Student: The target is a ferritin-like diiron domain-containing protein from Nitrososphaerota.

Target sequence: MGKMGKEIAGSGVEGTIEMLKTAYAGELSAFHYFWYVSQNIEGLGVLEQKFFEERADEELGHAKKVSVRLMQLGTNAKDDPSLWEQESGLGKLQPSRYLTLRSALEKALEFERSVIKLYNDLANNVKDKDHGSYHLALDLLDAELEDEQTIEDILAKLEIH

Starting minibinder: SRREREAREIDRFLERLLRSLIRYLRATGGGGEDEDWLIPLIFHLAAKLRRSRRRRRRRRRRQ

Tutor: All structures and outcomes here are computed predictions, with no experimental confirmation.

Student: In the first trial, what does Leu18Ile + Ala27Arg in the binder do to the complex's predicted strength?

Tutor: It strengthens it, and both replacements carry forward. Neither first-helix position touches the target consistently, before or after, so the contacts leave the gain unexplained.

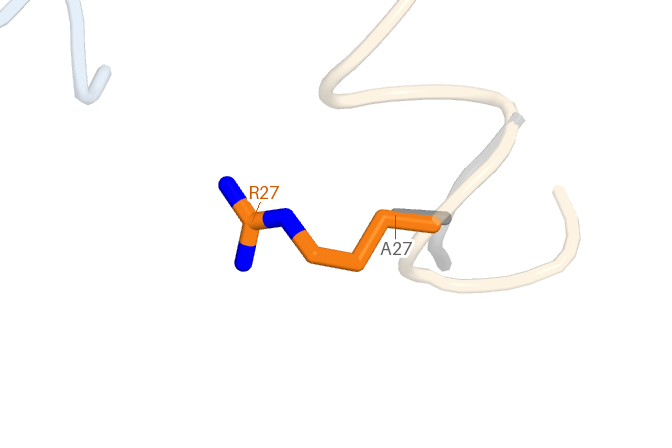
Ala27Arg, with the old side chain gray and the new orange; target residues, blue in these close-ups, are too distant to appear here. Here and below, any dashes link polar atoms that lie close in one sampled model; a bond that most other predictions lack is treated as absent in the text.

Student: Which label fits Leu17Val + Leu38Met + Pro40Ala: beneficial, detrimental or neutral?

Tutor: Strongly detrimental, by prediction. Leu17 in the first helix rests against target Leu28 and Asp79, and the shorter valine loses both, a plausible cause. In the second helix, Met38 only grazes target Pro81, which leucine pressed against, while Ala40 keeps proline's contact with target Trp35.

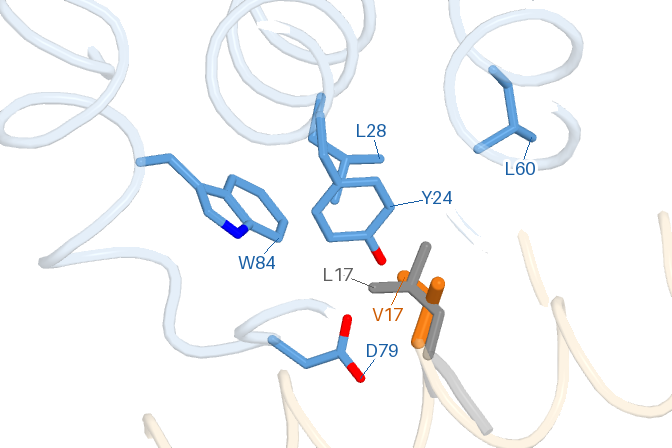
Leu17Val with target Tyr24, Leu28, Leu60, Asp79 and Trp84.

Student: Does Leu17Ala + Pro40Met enhance predicted affinity over the best design so far?

Tutor: No, it is greatly diminished, and the binder cannot be placed reliably. Alanine probably falls short of target Leu28, as valine does, though methionine could also disturb the contact with target Trp35.

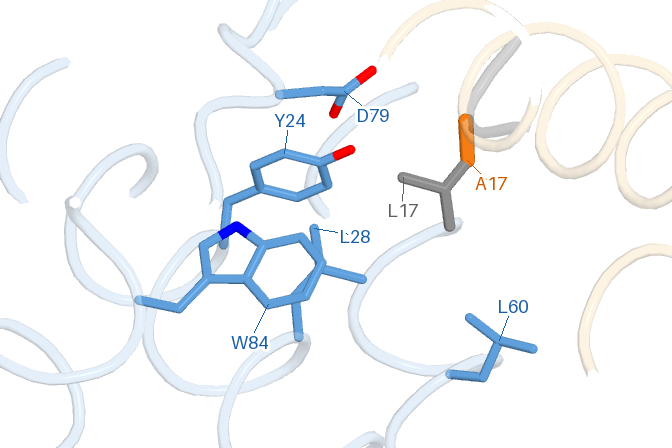
Leu17Ala overlaid on the earlier pose, with target Tyr24, Leu28, Leu60, Asp79 and Trp84.

Student: Is Phe13Leu + Ser52Thr predicted to be a stronger binder?

Tutor: No, a weaker one. In the first helix, Phe13 spans target Tyr24, Leu60, Ala63, Lys64 and Ser67, whereas leucine here retains only Tyr24 and Lys64. That reduced coverage may matter, but the threonine, away from the interface, could contribute too.

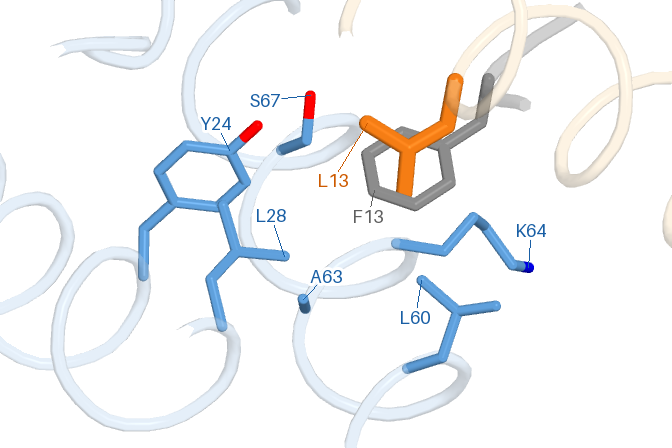
Phe13Leu with target Tyr24, Leu28, Leu60, Ala63, Lys64 and Ser67.

Student: Is predicted binding diminished with Asp36Glu + Leu41Ala?

Tutor: No, it is about the same, and neither is kept. Second-helix Leu41 meets target Phe31, His32, Trp35 and Trp84, while alanine reaches only Phe31. Loop residue 36 merely brushes the target either way. The binder's His44 moves its hydrogen bond from target Trp35 to Asp57, which might compensate.

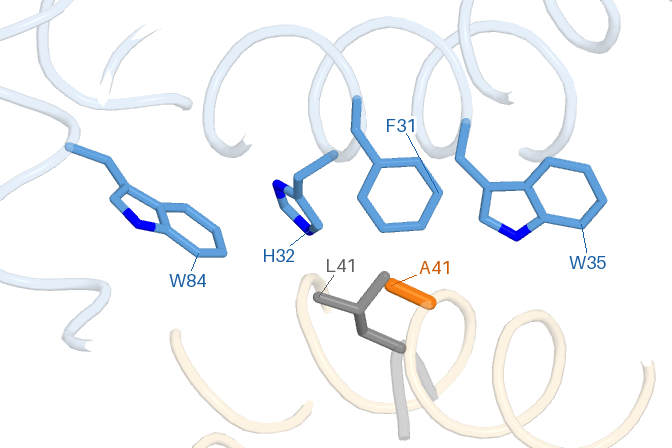
Leu41Ala with target Phe31, His32, Trp35 and Trp84.

Student: Predicted verdict on Leu14Ile + His44Trp?

Tutor: Beneficial, and both join the best design so far. Second-helix Trp44 gives up histidine's hydrogen bond to target Trp35 but offers a broader ring to that residue and target Phe31. First-helix Ile14 settles against target Leu60, which leucine hardly reached. Either could improve nonpolar burial.

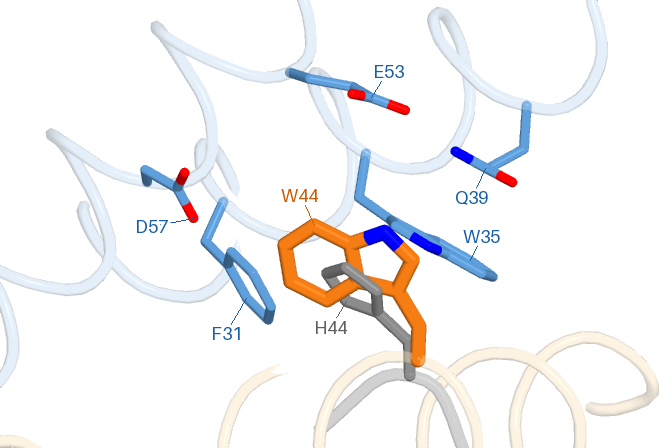
His44Trp with target Phe31, Trp35, Gln39, Glu53 and Asp57.

Student: What does Phe13Asp + Asp34Asn do to the modelled strength of the complex?

Tutor: It weakens it severely, leaving no trustworthy arrangement. Aspartate puts a charge where phenylalanine covered target Tyr24, Leu60 and Ala63, and burying charge is costly. Asparagine also removes the charge behind a loop salt bridge to target Lys92.

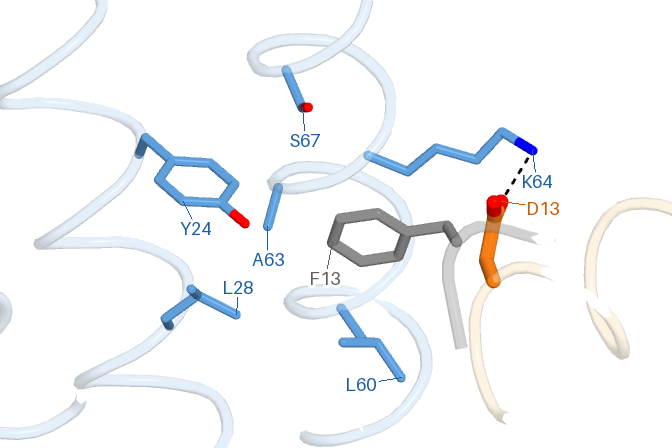
Phe13Asp with target Tyr24, Leu28, Leu60, Ala63, Lys64 and Ser67.

Student: How would you label Leu38Thr + Leu41Arg?

Tutor: Highly detrimental in the prediction. Position 38 is off the target before and after. Arg41 trades leucine's contacts with target Phe31 and Trp35 for His32. Since an alanine variant was tolerated, added charge or length seems a likelier problem than losing leucine.

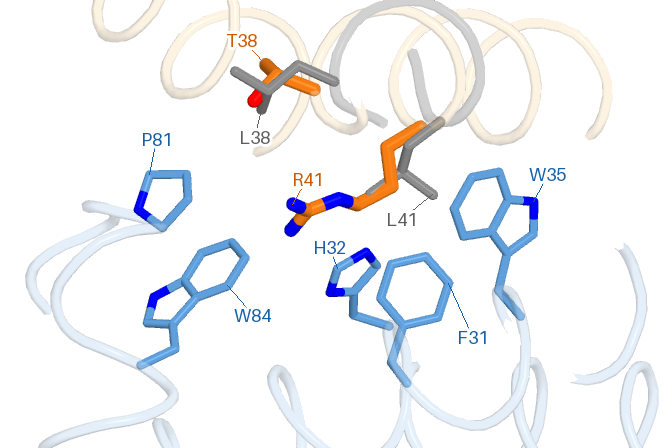
Leu38Thr + Leu41Arg with target Phe31, His32, Trp35, Pro81 and Trp84.

Student: Does Asp11Ile + Phe13Leu + Phe43Ala show enhanced predicted affinity?

Tutor: Yes, and all three carry forward. This time Leu13 preserves phenylalanine's contacts with target Tyr24, Leu60, Ala63 and Lys64, and the binder's Glu9 gains contact with target Val68. Positions 11 and 43 stay off the target. Leucine appeared in a losing variant earlier, so its fit may depend on the surrounding residues.

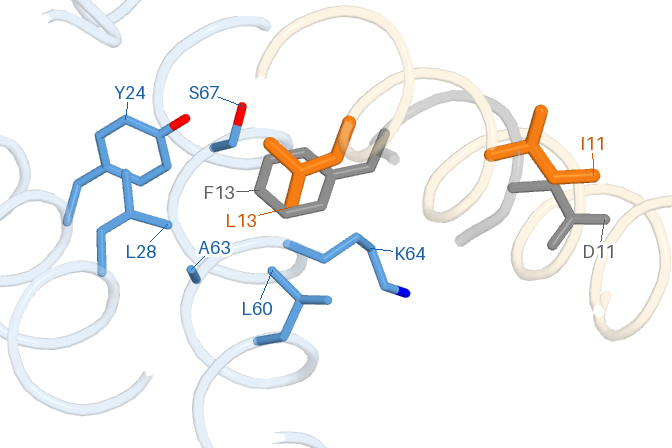
Asp11Ile + Phe13Leu with target Tyr24, Leu28, Leu60, Ala63, Lys64 and Ser67.

Student: Is Ile10Met + Ile22Glu expected to bind more strongly?

Tutor: No, about as well, so neither is adopted. First-helix Met10 adds target Leu60 to isoleucine's contact with Lys64, but the binder's Leu13 loses target Leu60 and Ala63, perhaps cancelling the gain. Position 22 remains outside the interface.

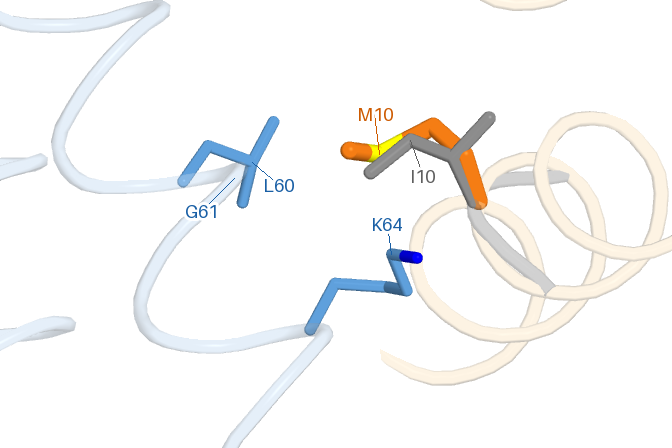
Ile10Met with target Leu60, Gly61 and Lys64.

Student: Does Trp37Ser + Trp44Leu diminish predicted binding?

Tutor: Yes, drastically, and the binder's placement becomes uncertain. These second-helix tryptophans together cover target Phe31, His32, Trp35 and Tyr36. Two smaller side chains probably leave much of that aromatic surface bare.

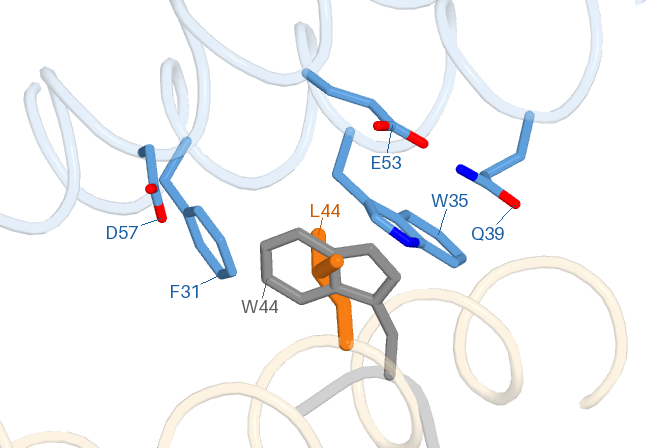
Trp44Leu overlaid on the earlier pose, with target Phe31, Trp35, Gln39, Glu53 and Asp57.

Student: Verdict on Tyr24Met + Leu45Phe?

Tutor: Predicted to be very detrimental. The binder's first-helix Tyr24 lies against target Pro81 and Ser82, and methionine keeps only Pro81. Second-helix Phe45 adds target Leu60 to leucine's contact with Phe31, while the binder's Leu13 loses Leu60. The missing tyrosine ring or crowding by phenylalanine could be responsible.

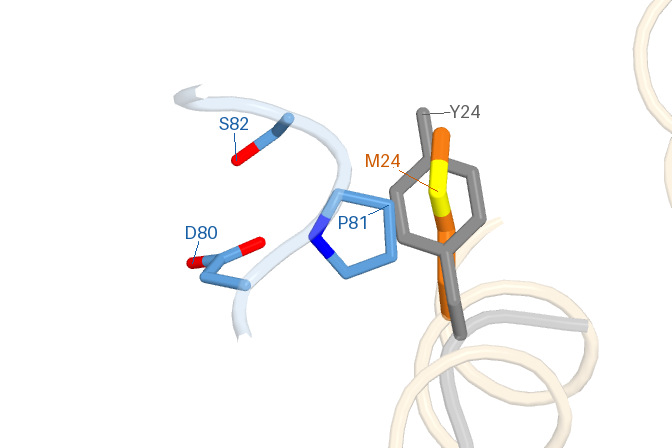
Tyr24Met with target Asp80, Pro81 and Ser82.

Student: How does Arg16Tyr + Leu21Phe affect the complex's computed strength?

Tutor: It falls sharply, with no dependable binding geometry. First-helix Arg16 forms a salt bridge with target Asp79 and hydrogen bonds to target Ser67 and the Ala77 backbone, a network tyrosine is unlikely to reproduce. Phenylalanine may also be too bulky where Leu21 meets target Pro81.

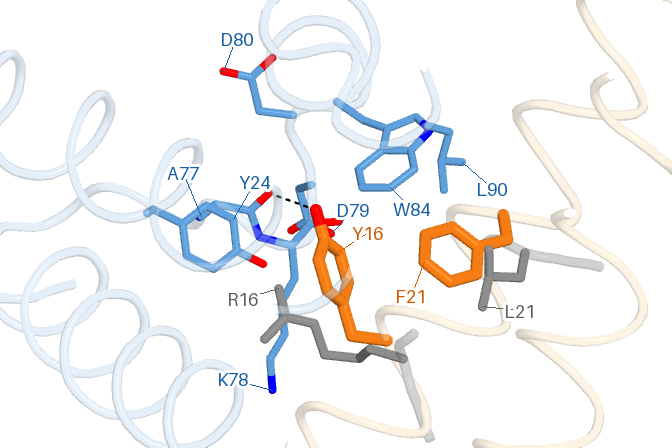
Arg16Tyr + Leu21Phe with target Tyr24, Ala77, Lys78, Asp79, Asp80 and Trp84.

Student: Is Glu33Met + Trp37Phe beneficial, detrimental or neutral?

Tutor: Detrimental, as modelled. Phe37 keeps tryptophan's contacts with target His32, Trp35 and Tyr36 and adds Gln94. Loop residue 33 goes from unengaged to skimming the target. The contacts don't explain the decline, though the smaller ring may bury less surface.

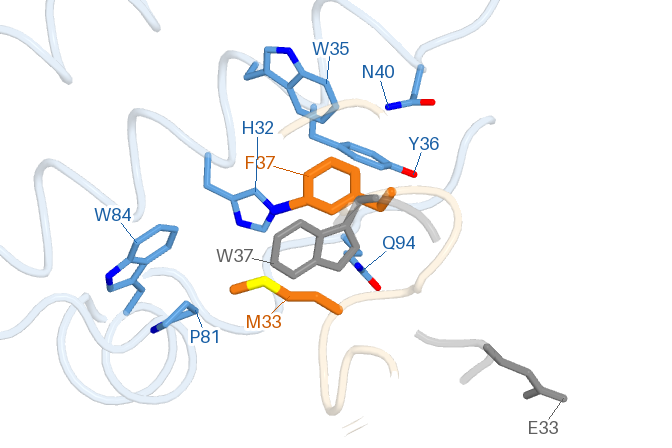
Glu33Met + Trp37Phe with target His32, Trp35, Tyr36, Pro81, Trp84 and Gln94.

Student: Is predicted affinity enhanced with Ser20Ala + Arg26Ala + Glu35Trp?

Tutor: No, it is much diminished. First-helix Ser20 touches target Asp79, but alanine does not, and the binder shifts. Positions 26 and 35 have no lasting target contacts in either form. A small polar group may suit that aspartate, although serine's role is not isolated.

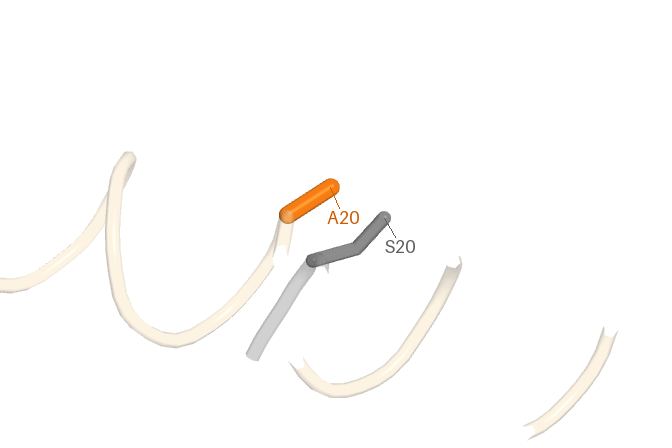
Ser20Ala with the earlier binder overlaid on the variant's pose, and no target residue near enough to draw.

Student: Does Leu21Ile + Leu41Phe make a stronger predicted binder?

Tutor: No, a far weaker one. Ile21 loses target Pro81, and the binder moves, with Phe41 meeting target Glu48 and Leu101 instead of Phe31 and Trp35. Isoleucine's branching or phenylalanine's bulk may spoil the original fit.

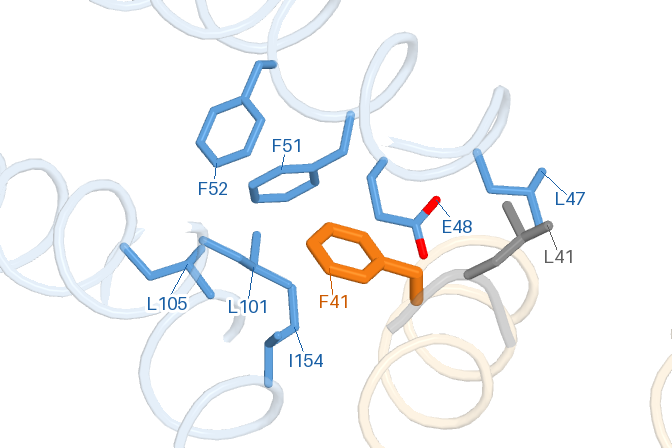
Leu41Phe with the earlier binder overlaid on the variant's pose, beside target Leu47, Glu48, Phe51, Phe52 and Leu101.

Student: Is expected binding diminished by Leu41Gln + Leu45Ala?

Tutor: Yes, heavily, and no convincing complex emerges. Both leucines lean on target Phe31. Making one polar and shortening the other probably strips that ring of its nonpolar cover.

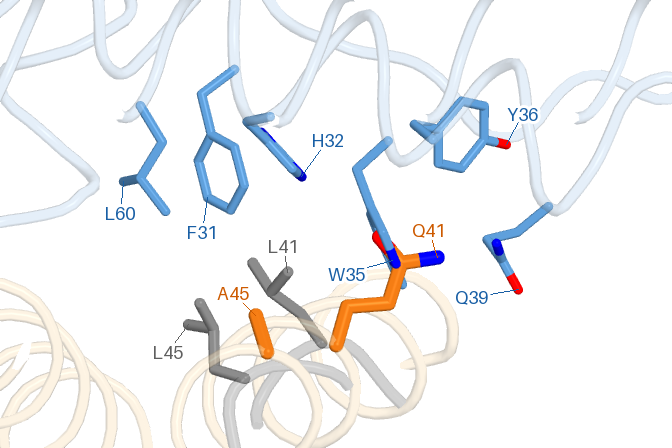
Leu41Gln + Leu45Ala overlaid on the earlier pose, with target Phe31, His32, Trp35, Tyr36, Gln39 and Leu60.

Student: What is the predicted verdict on Asp36Glu + Trp44Phe?

Tutor: Detrimental, even though Glu36 forms a salt bridge with target Arg97 that aspartate lacked. Phe44 still meets target Phe31 and Trp35, but the binder's Trp37 loses target Trp35. Both smaller aromatics at 44, histidine and phenylalanine, appear in designs that trail their tryptophan counterparts, suggesting ring size matters.

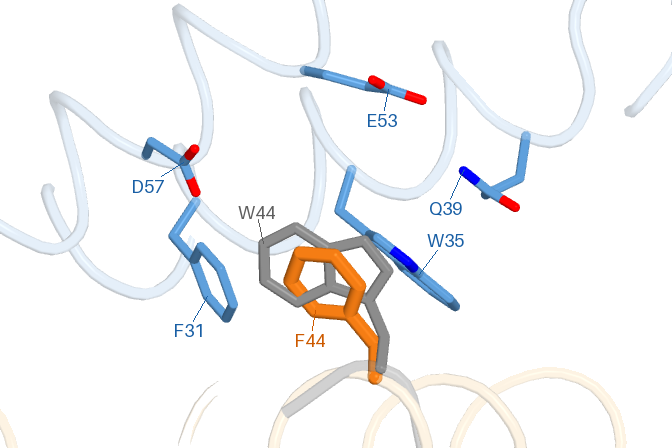
Trp44Phe with target Phe31, Trp35, Gln39, Glu53 and Asp57.

Student: Which design is best overall?

Tutor: The one carrying Asp11Ile + Phe13Leu + Leu14Ile + Leu18Ile + Ala27Arg + Phe43Ala + His44Trp. It is predicted to bind far better than the start, with a confidently modelled interface.

Final sequence: SRREREAREIIRLIERLIRSLIRYLRRTGGGGEDEDWLIPLIAWLAAKLRRSRRRRRRRRRRQ

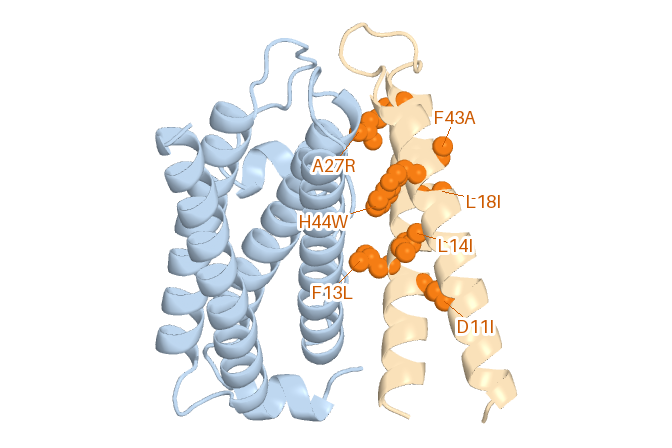
The final complex, with the target pale blue, the binder pale orange and the replaced side chains as orange spheres.

Student: What does this target want from a binder?

Tutor: The predictions favor nonpolar cover from both helices, though grouped replacements leave individual roles tentative. On the first helix, that means leucine or phenylalanine at 13 against target Tyr24, Leu60 and Ala63, Leu17 reaching target Leu28, and Leu21 and the binder's Tyr24 against target Pro81. On the second, it means tryptophans at 37 and 44 and leucines at 41 and 45 over the target's aromatic patch around Phe31 and Trp35. Position 41 may also accept alanine.

Polar partners complete the modelled interface: binder Arg16 and Ser20 with target Asp79, Glu9 with target Lys64, Lys48 with target Asp57 and, in the final design, Arg27 with target Asp80.

The predictions disfavor variants that put charge at 13, shorten 17, replace Arg16, shrink the tryptophans, or make 41 bulky or polar.